Engineer: The target is a DfsB family protein from Chloroflexota, possibly one domain of it: MPRPTTKKQLLETIEVEQKALEGLLAGLSPAQMIAPEIVGEWSVKDVLAHLLEWQHMVLNWHAAGLKGKVPETPSAEFNWGQLPQLNQQIYEKHCNRPLADIQKEFKASHHKMLRTIQRLSEEDLFTRGRYAWTKNNSLGAYFVSSTSSHYLWARTNIRKGLKAGKGKTS

The starting minibinder is: MDELDEQADFILDRFEFGFQDPGSSISSKNMSEEEIREIFKSLFEGFGFKESDFDEIFERFLERLNQ

Modelled complex:
């Protein structure tokens, strides 16, 4: 799908990609969802934890920006060129959590993203540099990267891992 | 095909978040292609992309970066 440039397109693209991801996941048993090494080292559960954590981070940056703060992104410890290290920390934070908790939190996080976007104007979403923490980018770019684009990445790589015979339980 | 384009866009978003401030010494406008390639490599390795696709995704990434 083309990169969204309007609020309507953004919301529509999120819906399409969420439904596509959910459709893939609906065909998996709980055992398949926790099987290791579907995407690199990660199970399907670990991918979902990765998605929800990035969404929490983006929502936290936005909330801080509304209070006039300039959070360091993606974290105080790692810059955008050091995402493997940050993603390893995220994996370790969640890897021992139950599948049911991760599934519940991913669903809640997705809905919070939608509610947040729905309350924002076109100017809030697509004007570059509107918030100090977004620098030369739009807030909408961060929402795309943490929702529709990220859901597509997840579905693509989970499908590849499953096709390679990874995560077989029978 | 479209999948490799999507993977290039995925990496480009993250690159732009960190390295597209034209007034910064770490901006891509102040970098050689070799320096950009090293940052791209780090992002590429973080997300489970197929290693044999590296050169083709990088080329598509550069095309988008230079637009």
């Amino acid at each position: 799908m083309p990169r969204p440039t309007t609020k309507k397109q953004l919301l529509e693209t999120i819906e399409v990609e969420q439904k596509a991801l959910e459709g893939l996941l609906a065909g998996l048993s709980p055992a398949q969802m926790i099987a290791p090494e579907i995407v690199g080292e990660w199970s399907v559960k670990d991918v979902l934890a990765h998605l929800l954590e990035w969404q929490h981070m983006v929502l936290n940056w936005h909330a801080a920006g509304l209070k006039g703060k300039v959070p360091e992104t993606p974290s105080a410890e790692f810059n955008w060129g050091q995402l493997p290290q940050l993603n390893q920390q995220i994996y370790e934070k969640h890897c021992n959590r139950p599948l049911a908790d991760i599934q519940k939190e991913f669903k809640a996080s997705h809905h919070k993203m939608l509610r947040t976007i729905q309350r924002l104007s076109e100017e809030d979403l697509f004007t570059r540099g509107r918030y100090a923490w977004t620098k030369n980018n739009s807030l909408g770019a961060y929402f795309v990267s943490s929702t529709s684009s990220h859901y597509l990445w997840a579905r693509t790589n989970i499908r590849k891992g499953l096709k390679a015979g990874k995560g077989k339980t029978s | 095909m479209d999948e490799l384009d999507e993977q290039a866009d995925f990496i480009l978003d993250r690159f732009e978040f960190g390295f597209q401030d034209p007034g910064s010494s770490i901006s891509s406008k102040n970098m050689s292609e070799e320096e950009i390639r090293e940052i791209f490599k780090s992002l590429f390795e973080g997300f489970g992309f197929k290693e044999s696709d590296f050169d083709e995704i990088f080329e598509r990434f550069l095309e988008r970066l230079n637009q």

Analyst: All structures and outcomes here are computed, not measured, so real binding may differ.

Engineer: Would G to A at position 18 strengthen the binder's grip?

Analyst: No, it is predicted to weaken it greatly. In binder helix 1, G18 only grazes target W80. Alanine rests against target L83 in a different binding orientation, so the original arrangement may lack room for even a methyl group.

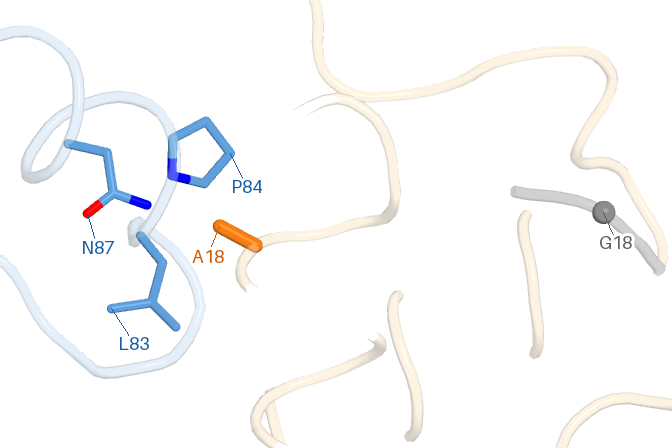
G to A at position 18 near target L83, P84 and N87, with the old binder overlaid on the new pose (old side chain gray, new orange, target blue). Dashes in these pictures mark polar contacts in a single prediction; the text follows the consensus of the predictions, so the two can differ.

Engineer: Does D to E at position 53 make it a weaker binder?

Analyst: Yes, weaker in the prediction. Neither acid makes a lasting target contact from helix 3. The binder docks differently, but local contacts don't explain why.

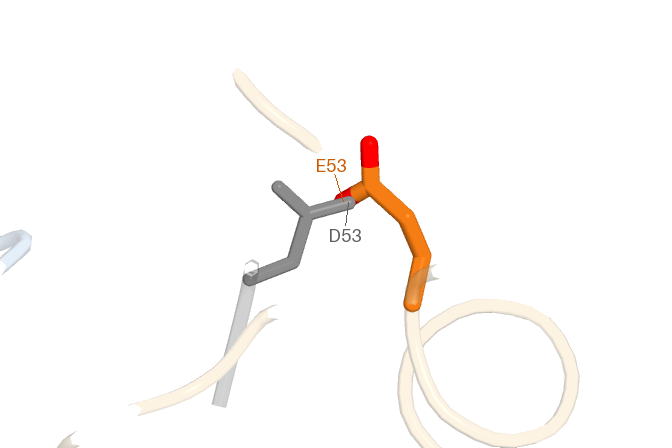
D to E at position 53, old binder overlaid on the new pose, with no target residue close enough to draw.

Engineer: Is F to Y at position 17 an improvement or a regression?

Analyst: A predicted regression. From helix 1, F17 nestles among target W80, N137, A141, Y142 and S145. Tyrosine hydrogen-bonds to the S145 backbone and moves toward target S149, H150 and W153 as the binder reorients. The original site may not accommodate a hydroxyl.

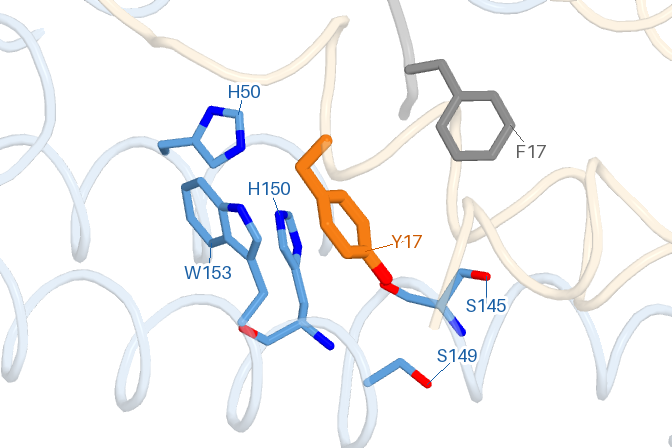
F to Y at position 17 near target S145, S149, H150 and W153, old binder overlaid on the new pose.

Engineer: Is binding worse or better with F to Y at position 10?

Analyst: Much worse, as modelled. F10, also in helix 1, lies against target H150 and W153. Tyrosine leaves the binder with no reliable placement, perhaps because its polar tip fits poorly beside those rings.

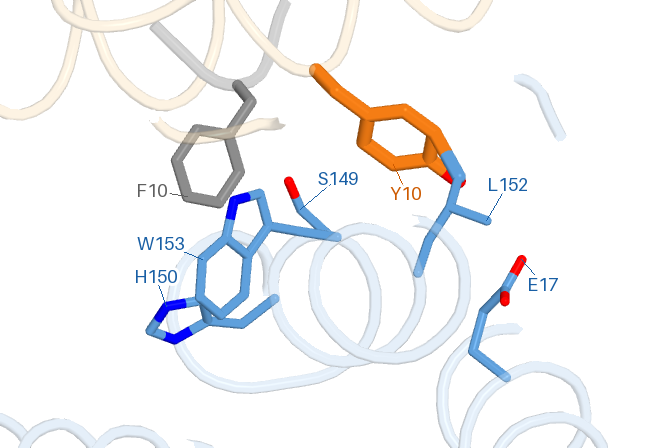
F to Y at position 10 near target S149, H150, L152 and W153.

Engineer: Would F to M at position 17 tighten the grip?

Analyst: No, it is expected to loosen it. Like tyrosine, methionine leaves the phenylalanine's site for target S149, H150 and W153 in a changed pose. Hydrophobicity alone seems insufficient; the flat ring probably matters.

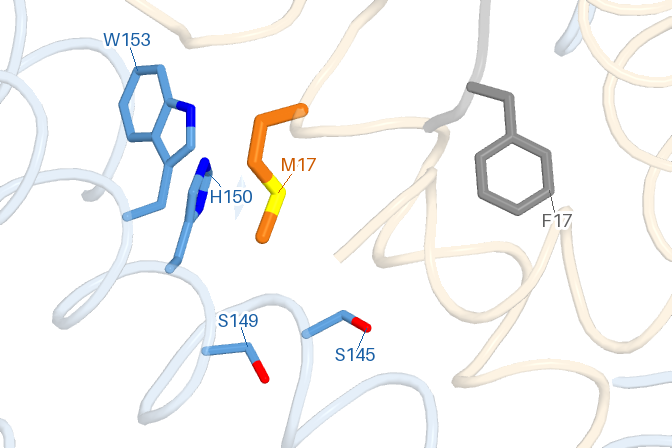
F to M at position 17 near target S145, S149, H150 and W153, old binder overlaid on the new pose.

Engineer: Does F to Y at position 49 weaken binding?

Analyst: Yes, in the prediction. F49, in the loop after helix 2, leans on target W153. The binder reorients, and tyrosine meets target N136 and hydrogen-bonds to N137. That bond apparently doesn't compensate for losing the original arrangement.

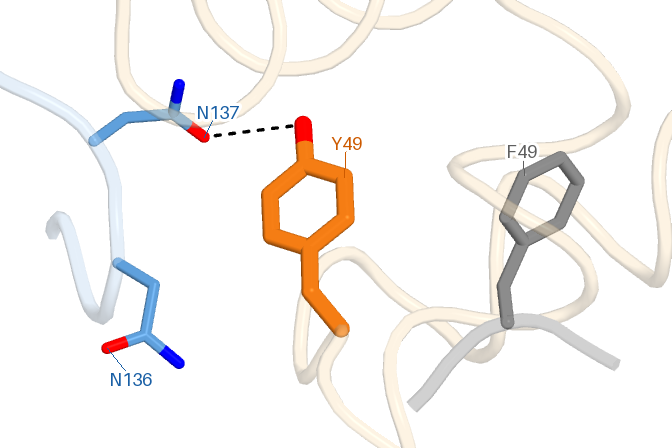
F to Y at position 49 near target N136 and N137, old binder overlaid on the new pose.

Engineer: Take E to I at position 3, E to K at position 45 and D to E at position 53 together. Improvement or regression?

Analyst: A predicted improvement, and this becomes the working design. In helix 1, binder E3 touches target T156 and forms a salt bridge with K160. Isoleucine keeps T156 and adds nonpolar contact with target L152, while binder E53 now pairs with K160. Position 45, in helix 2, has no lasting contact either way, and binder E6 gains a hydrogen bond to target M1's backbone.

E53 hurts alone, so it may help only once E3 releases K160, but no single edit can be credited.

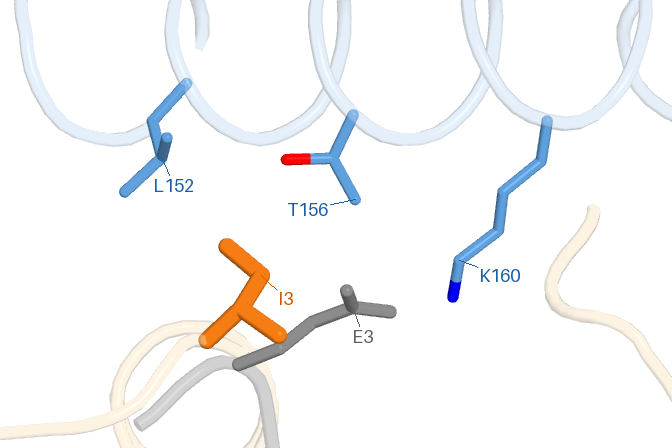
E to I at position 3 near target L152, T156 and K160.

Engineer: Is binding worse or better with F to L at position 10?

Analyst: Far worse, by prediction, with no dependable binding arrangement. Leucine is hydrophobic but probably cannot reproduce the ring's broad contact with target H150 and W153.

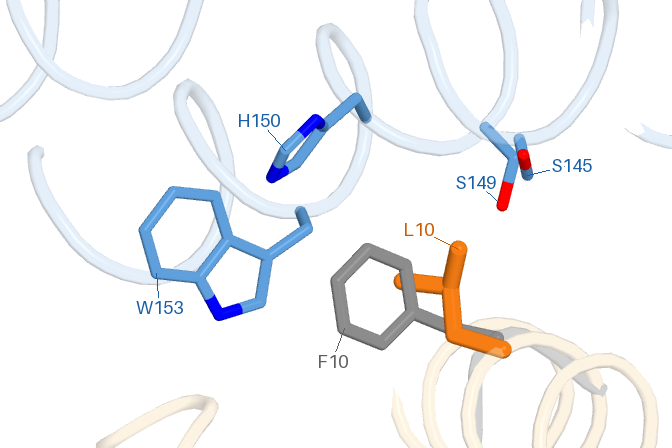
F to L at position 10 near target S145, S149, H150 and W153, variant overlaid on the earlier pose.

Engineer: Would E to W at position 6, Q to Y at position 7 and F to N at position 17 strengthen the grip?

Analyst: No, predicted binding falls sharply, and the binder's placement becomes uncertain. In helix 1, E6 contacts target M1 and L152, while Q7 brushes target T156, N157 and K160. Trading F17's ring for a small polar group is a plausible cause, though the two bulky additions could contribute.

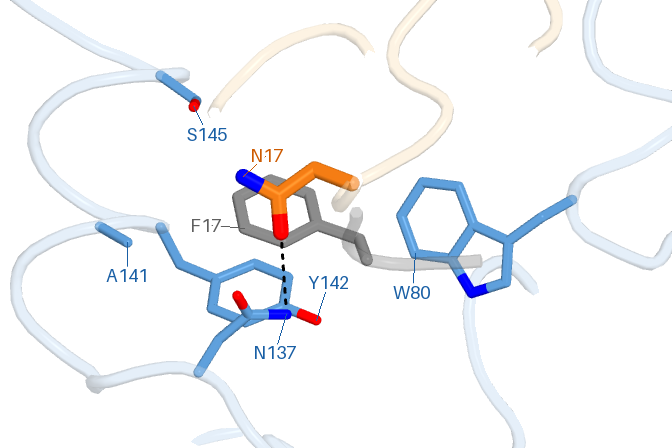
F to N at position 17 near target W80, N137, A141, Y142 and S145.

Engineer: Do F to V at position 10, R to E at position 14 and F to I at position 17 weaken binding?

Analyst: Yes, greatly in the model, which finds no trustworthy pose. Helix 1 loses both rings and R14, which lies against target W80 and L83 and hydrogen-bonds to the S145 backbone. The shorter replacements probably leave gaps, but their effects can't be separated.

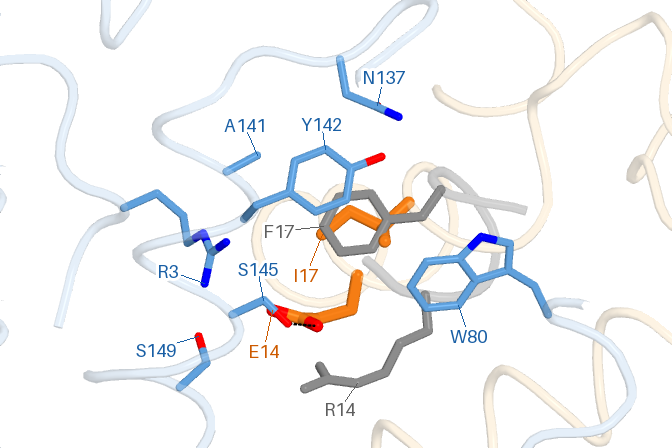
F to I at position 17 and R to E at position 14 near target R3, W80, Y142 and S145.

Engineer: Are Q to M at position 7, F to M at position 17 and F to L at position 47 an improvement or a regression?

Analyst: A large predicted regression. Binder M7 gains target L152, but M17 retains only W80 and Y142. In helix 2, F47 touches target H50, L83 and W153; leucine keeps only W153, including the backbone hydrogen bond. Binder G46 also loses its bond to target N87. Thinner packing at both ring sites likely outweighs the gain.

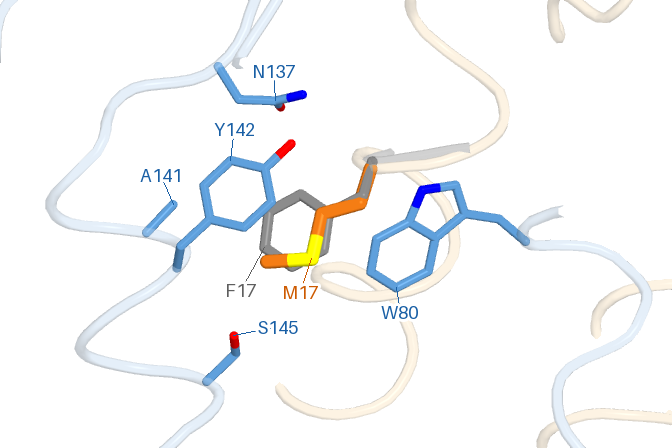
F to M at position 17 near target W80, N137, A141, Y142 and S145.

Engineer: Is binding worse or better with G to A at position 46?

Analyst: Better, as computed, so this edit joins the working design. Alanine keeps the glycine's backbone hydrogen bond to target N87 and adds contact with L83 and P84; binder K45 now reaches P84 too. The methyl probably fills a small gap and may steady helix 2.

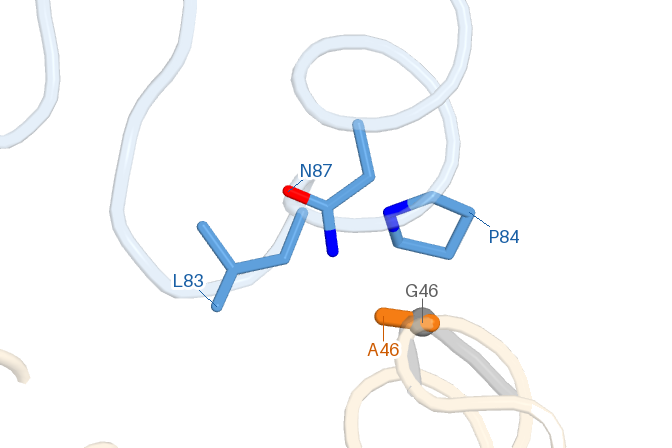
G to A at position 46 near target L83, P84 and N87.

Engineer: Would S to K at position 42 strengthen the grip?

Analyst: No, predicted binding stays roughly level, and the edit isn't kept. Binder S42, in helix 2, hydrogen-bonds to target G81's backbone, whereas lysine only skims G81 and P84. Binder K45 loses target P84, and F10 gains target S149. The serine's bond seems dispensable.

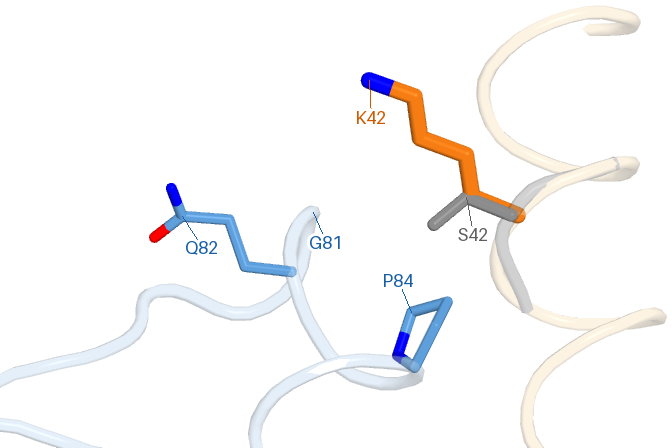
S to K at position 42 near target G81, Q82 and P84.

Engineer: Does F to W at position 47 make it a weaker binder?

Analyst: Yes, the prediction is weaker. Tryptophan keeps the phenylalanine's contacts, adds target W54 and N87, and hydrogen-bonds to H50 and H150. Binder F10 gains target S149, while K45 loses P84. These contacts don't explain the decline, though the larger ring may crowd the site.

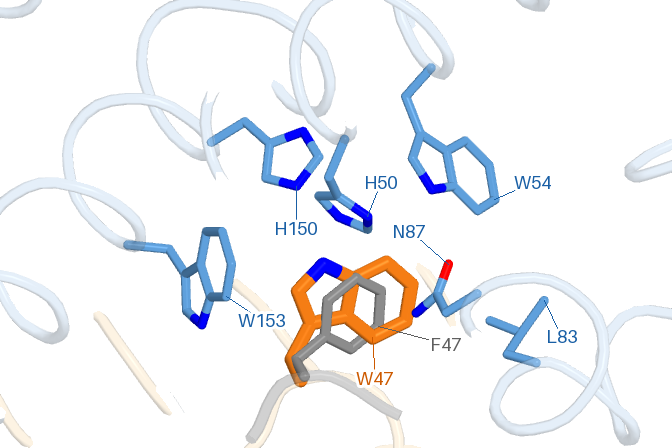
F to W at position 47 near target H50, W54, L83, N87, H150 and W153.

Engineer: Is G to L at position 48 an improvement or a regression?

Analyst: A modelled regression. This loop glycine barely meets target V39 and G40. Leucine presses against V39 and W42, but the binder shifts: its I3 trades target T156 for K160, and its E6 trades target M1 and L152 for T156. The added bulk may push helix 1 out of position.

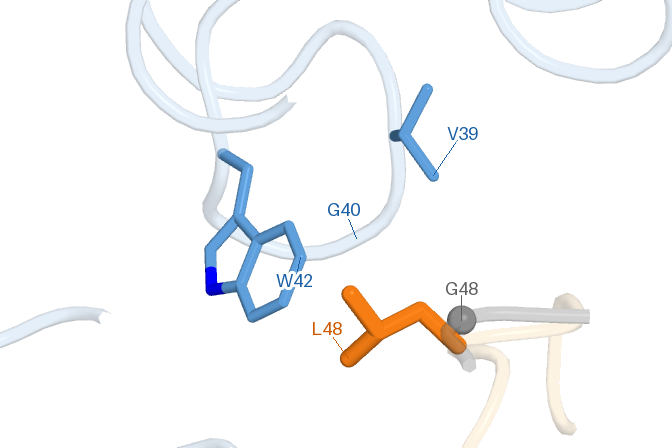
G to L at position 48 near target V39, G40 and W42.

Engineer: Is binding worse or better with R to Y at position 14?

Analyst: Neither; it is predicted to be about the same, so arginine stays. Tyrosine preserves the contacts with target W80, L83 and the S145 backbone, and adds W54. Binder F10 gains target S149, but S42 loses its hydrogen bond and K45 loses target P84. Reach and hydrogen bonding seem more important here than charge.

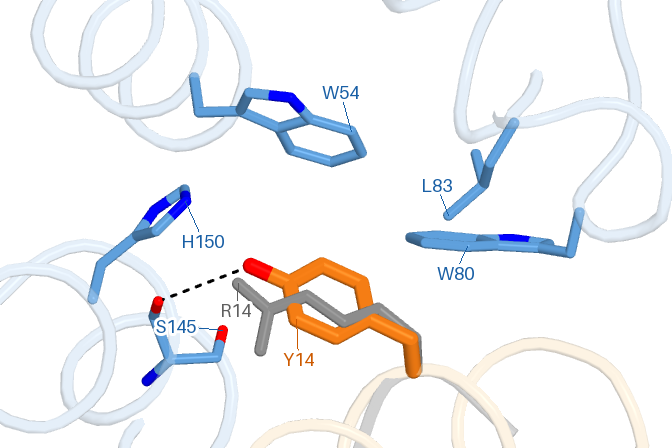
R to Y at position 14 near target W54, W80, L83, S145 and H150.

Engineer: Would R to Y at position 14, D to N at position 21 and F to Y at position 49 strengthen the grip?

Analyst: No, expected binding hardly changes, and the working design stands. Binder Y14 makes the same contacts as in the previous variant, plus a hydrogen bond to target H150. Loop position 21 eases away from target N136, and binder F19 loses target G81. Binder Y49 keeps target W153 and adds N157, to which binder Q7 now hydrogen-bonds. Tyrosine's earlier cost at position 49 therefore seems to depend on context.

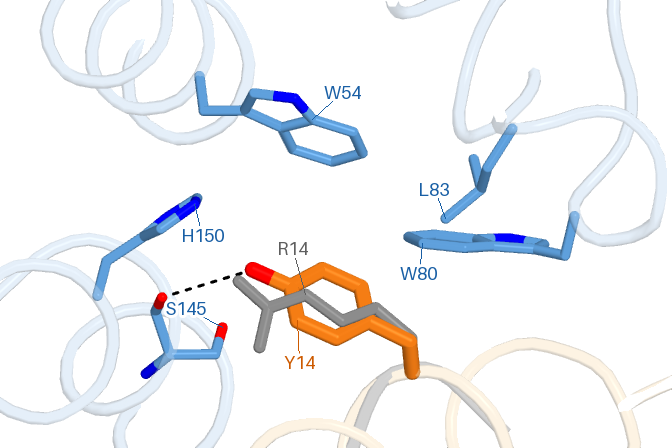
R to Y at position 14 in the three-edit variant, near target W54, W80, L83, S145 and H150.

Engineer: Do E to R at position 6, K to Y at position 45 and F to M at position 49 weaken binding?

Analyst: Yes, by a wide predicted margin, and the binder docks differently. Position 6 swaps target M1 and L152 for T5, position 45 loses target P84, and position 49 leaves target W153 to graze N136 and N137. Charge reversal or ring loss could be responsible; neither is isolated.

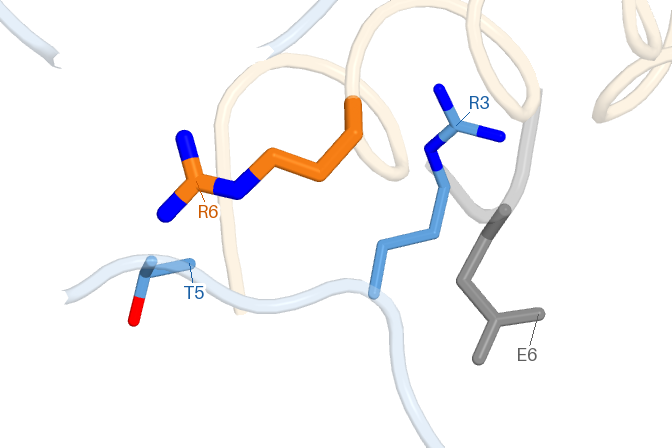
E to R at position 6 near target R3 and T5, old binder overlaid on the new pose.

Engineer: Are M to F at position 1, Q to L at position 7 and E to A at position 53 an improvement or a regression?

Analyst: A steep predicted regression, with no convincing pose. The binder's terminal M1 only brushes target M1, and Q7 lightly touches target L152, W153, T156 and N157. Alanine cannot keep E53's salt bridge to target K160, which may matter, though the other edits could share the blame.

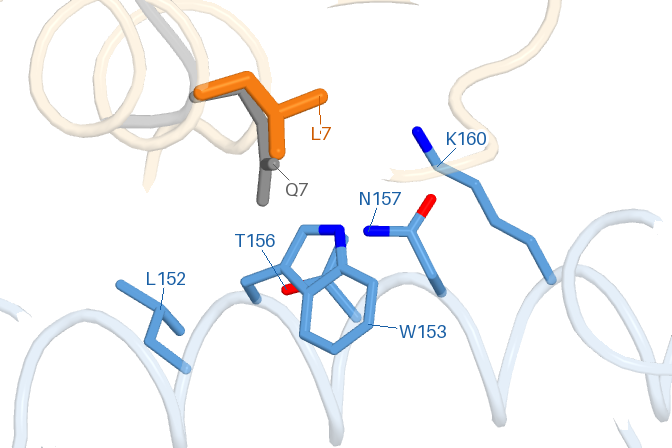
Q to L at position 7 near target L152, W153, T156, N157 and K160, variant overlaid on the earlier pose.

Engineer: Which design is best overall?

Analyst: The working design carrying I3, K45, A46 and E53. Its interface is confidently modelled, and it is predicted to bind far better than the start: MDILDEQADFILDRFEFGFQDPGSSISSKNMSEEEIREIFKSLFKAFGFKESEFDEIFERFLERLNQ

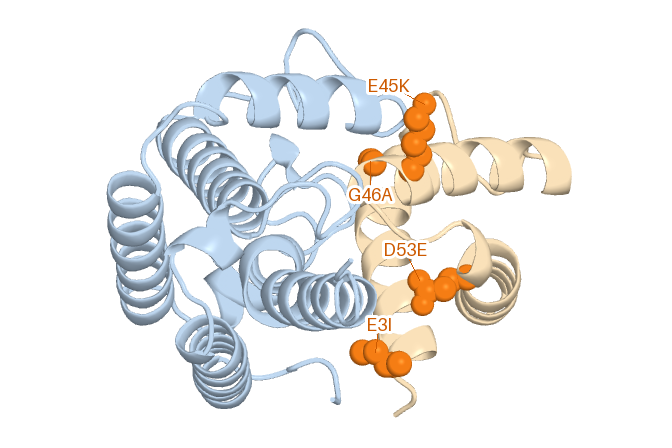
The final complex, target pale blue and binder pale orange, with side chains that differ from the start as orange spheres.

Engineer: What does this target want from a binder?

Analyst: The predictions favor three phenylalanines: binder F10 against target H150 and W153, F17 among target W80, A141 and Y142, and F47 against target H50, L83 and W153. Binder position 14 suits a long hydrogen-bonding side chain, arginine or tyrosine, and position 49 an aromatic ring beside target W153. Alanine at position 46 fits against target L83 and P84. Binder I3, against target L152 and T156, and E53, paired with target K160, are favored as a set with K45, while position 42 tolerates serine or lysine.

The predictions argue against replacing those three phenylalanines, even with similar residues, or enlarging binder G18 or G48. Extra contacts are no guarantee of better predicted binding, especially when they come with a displaced binder.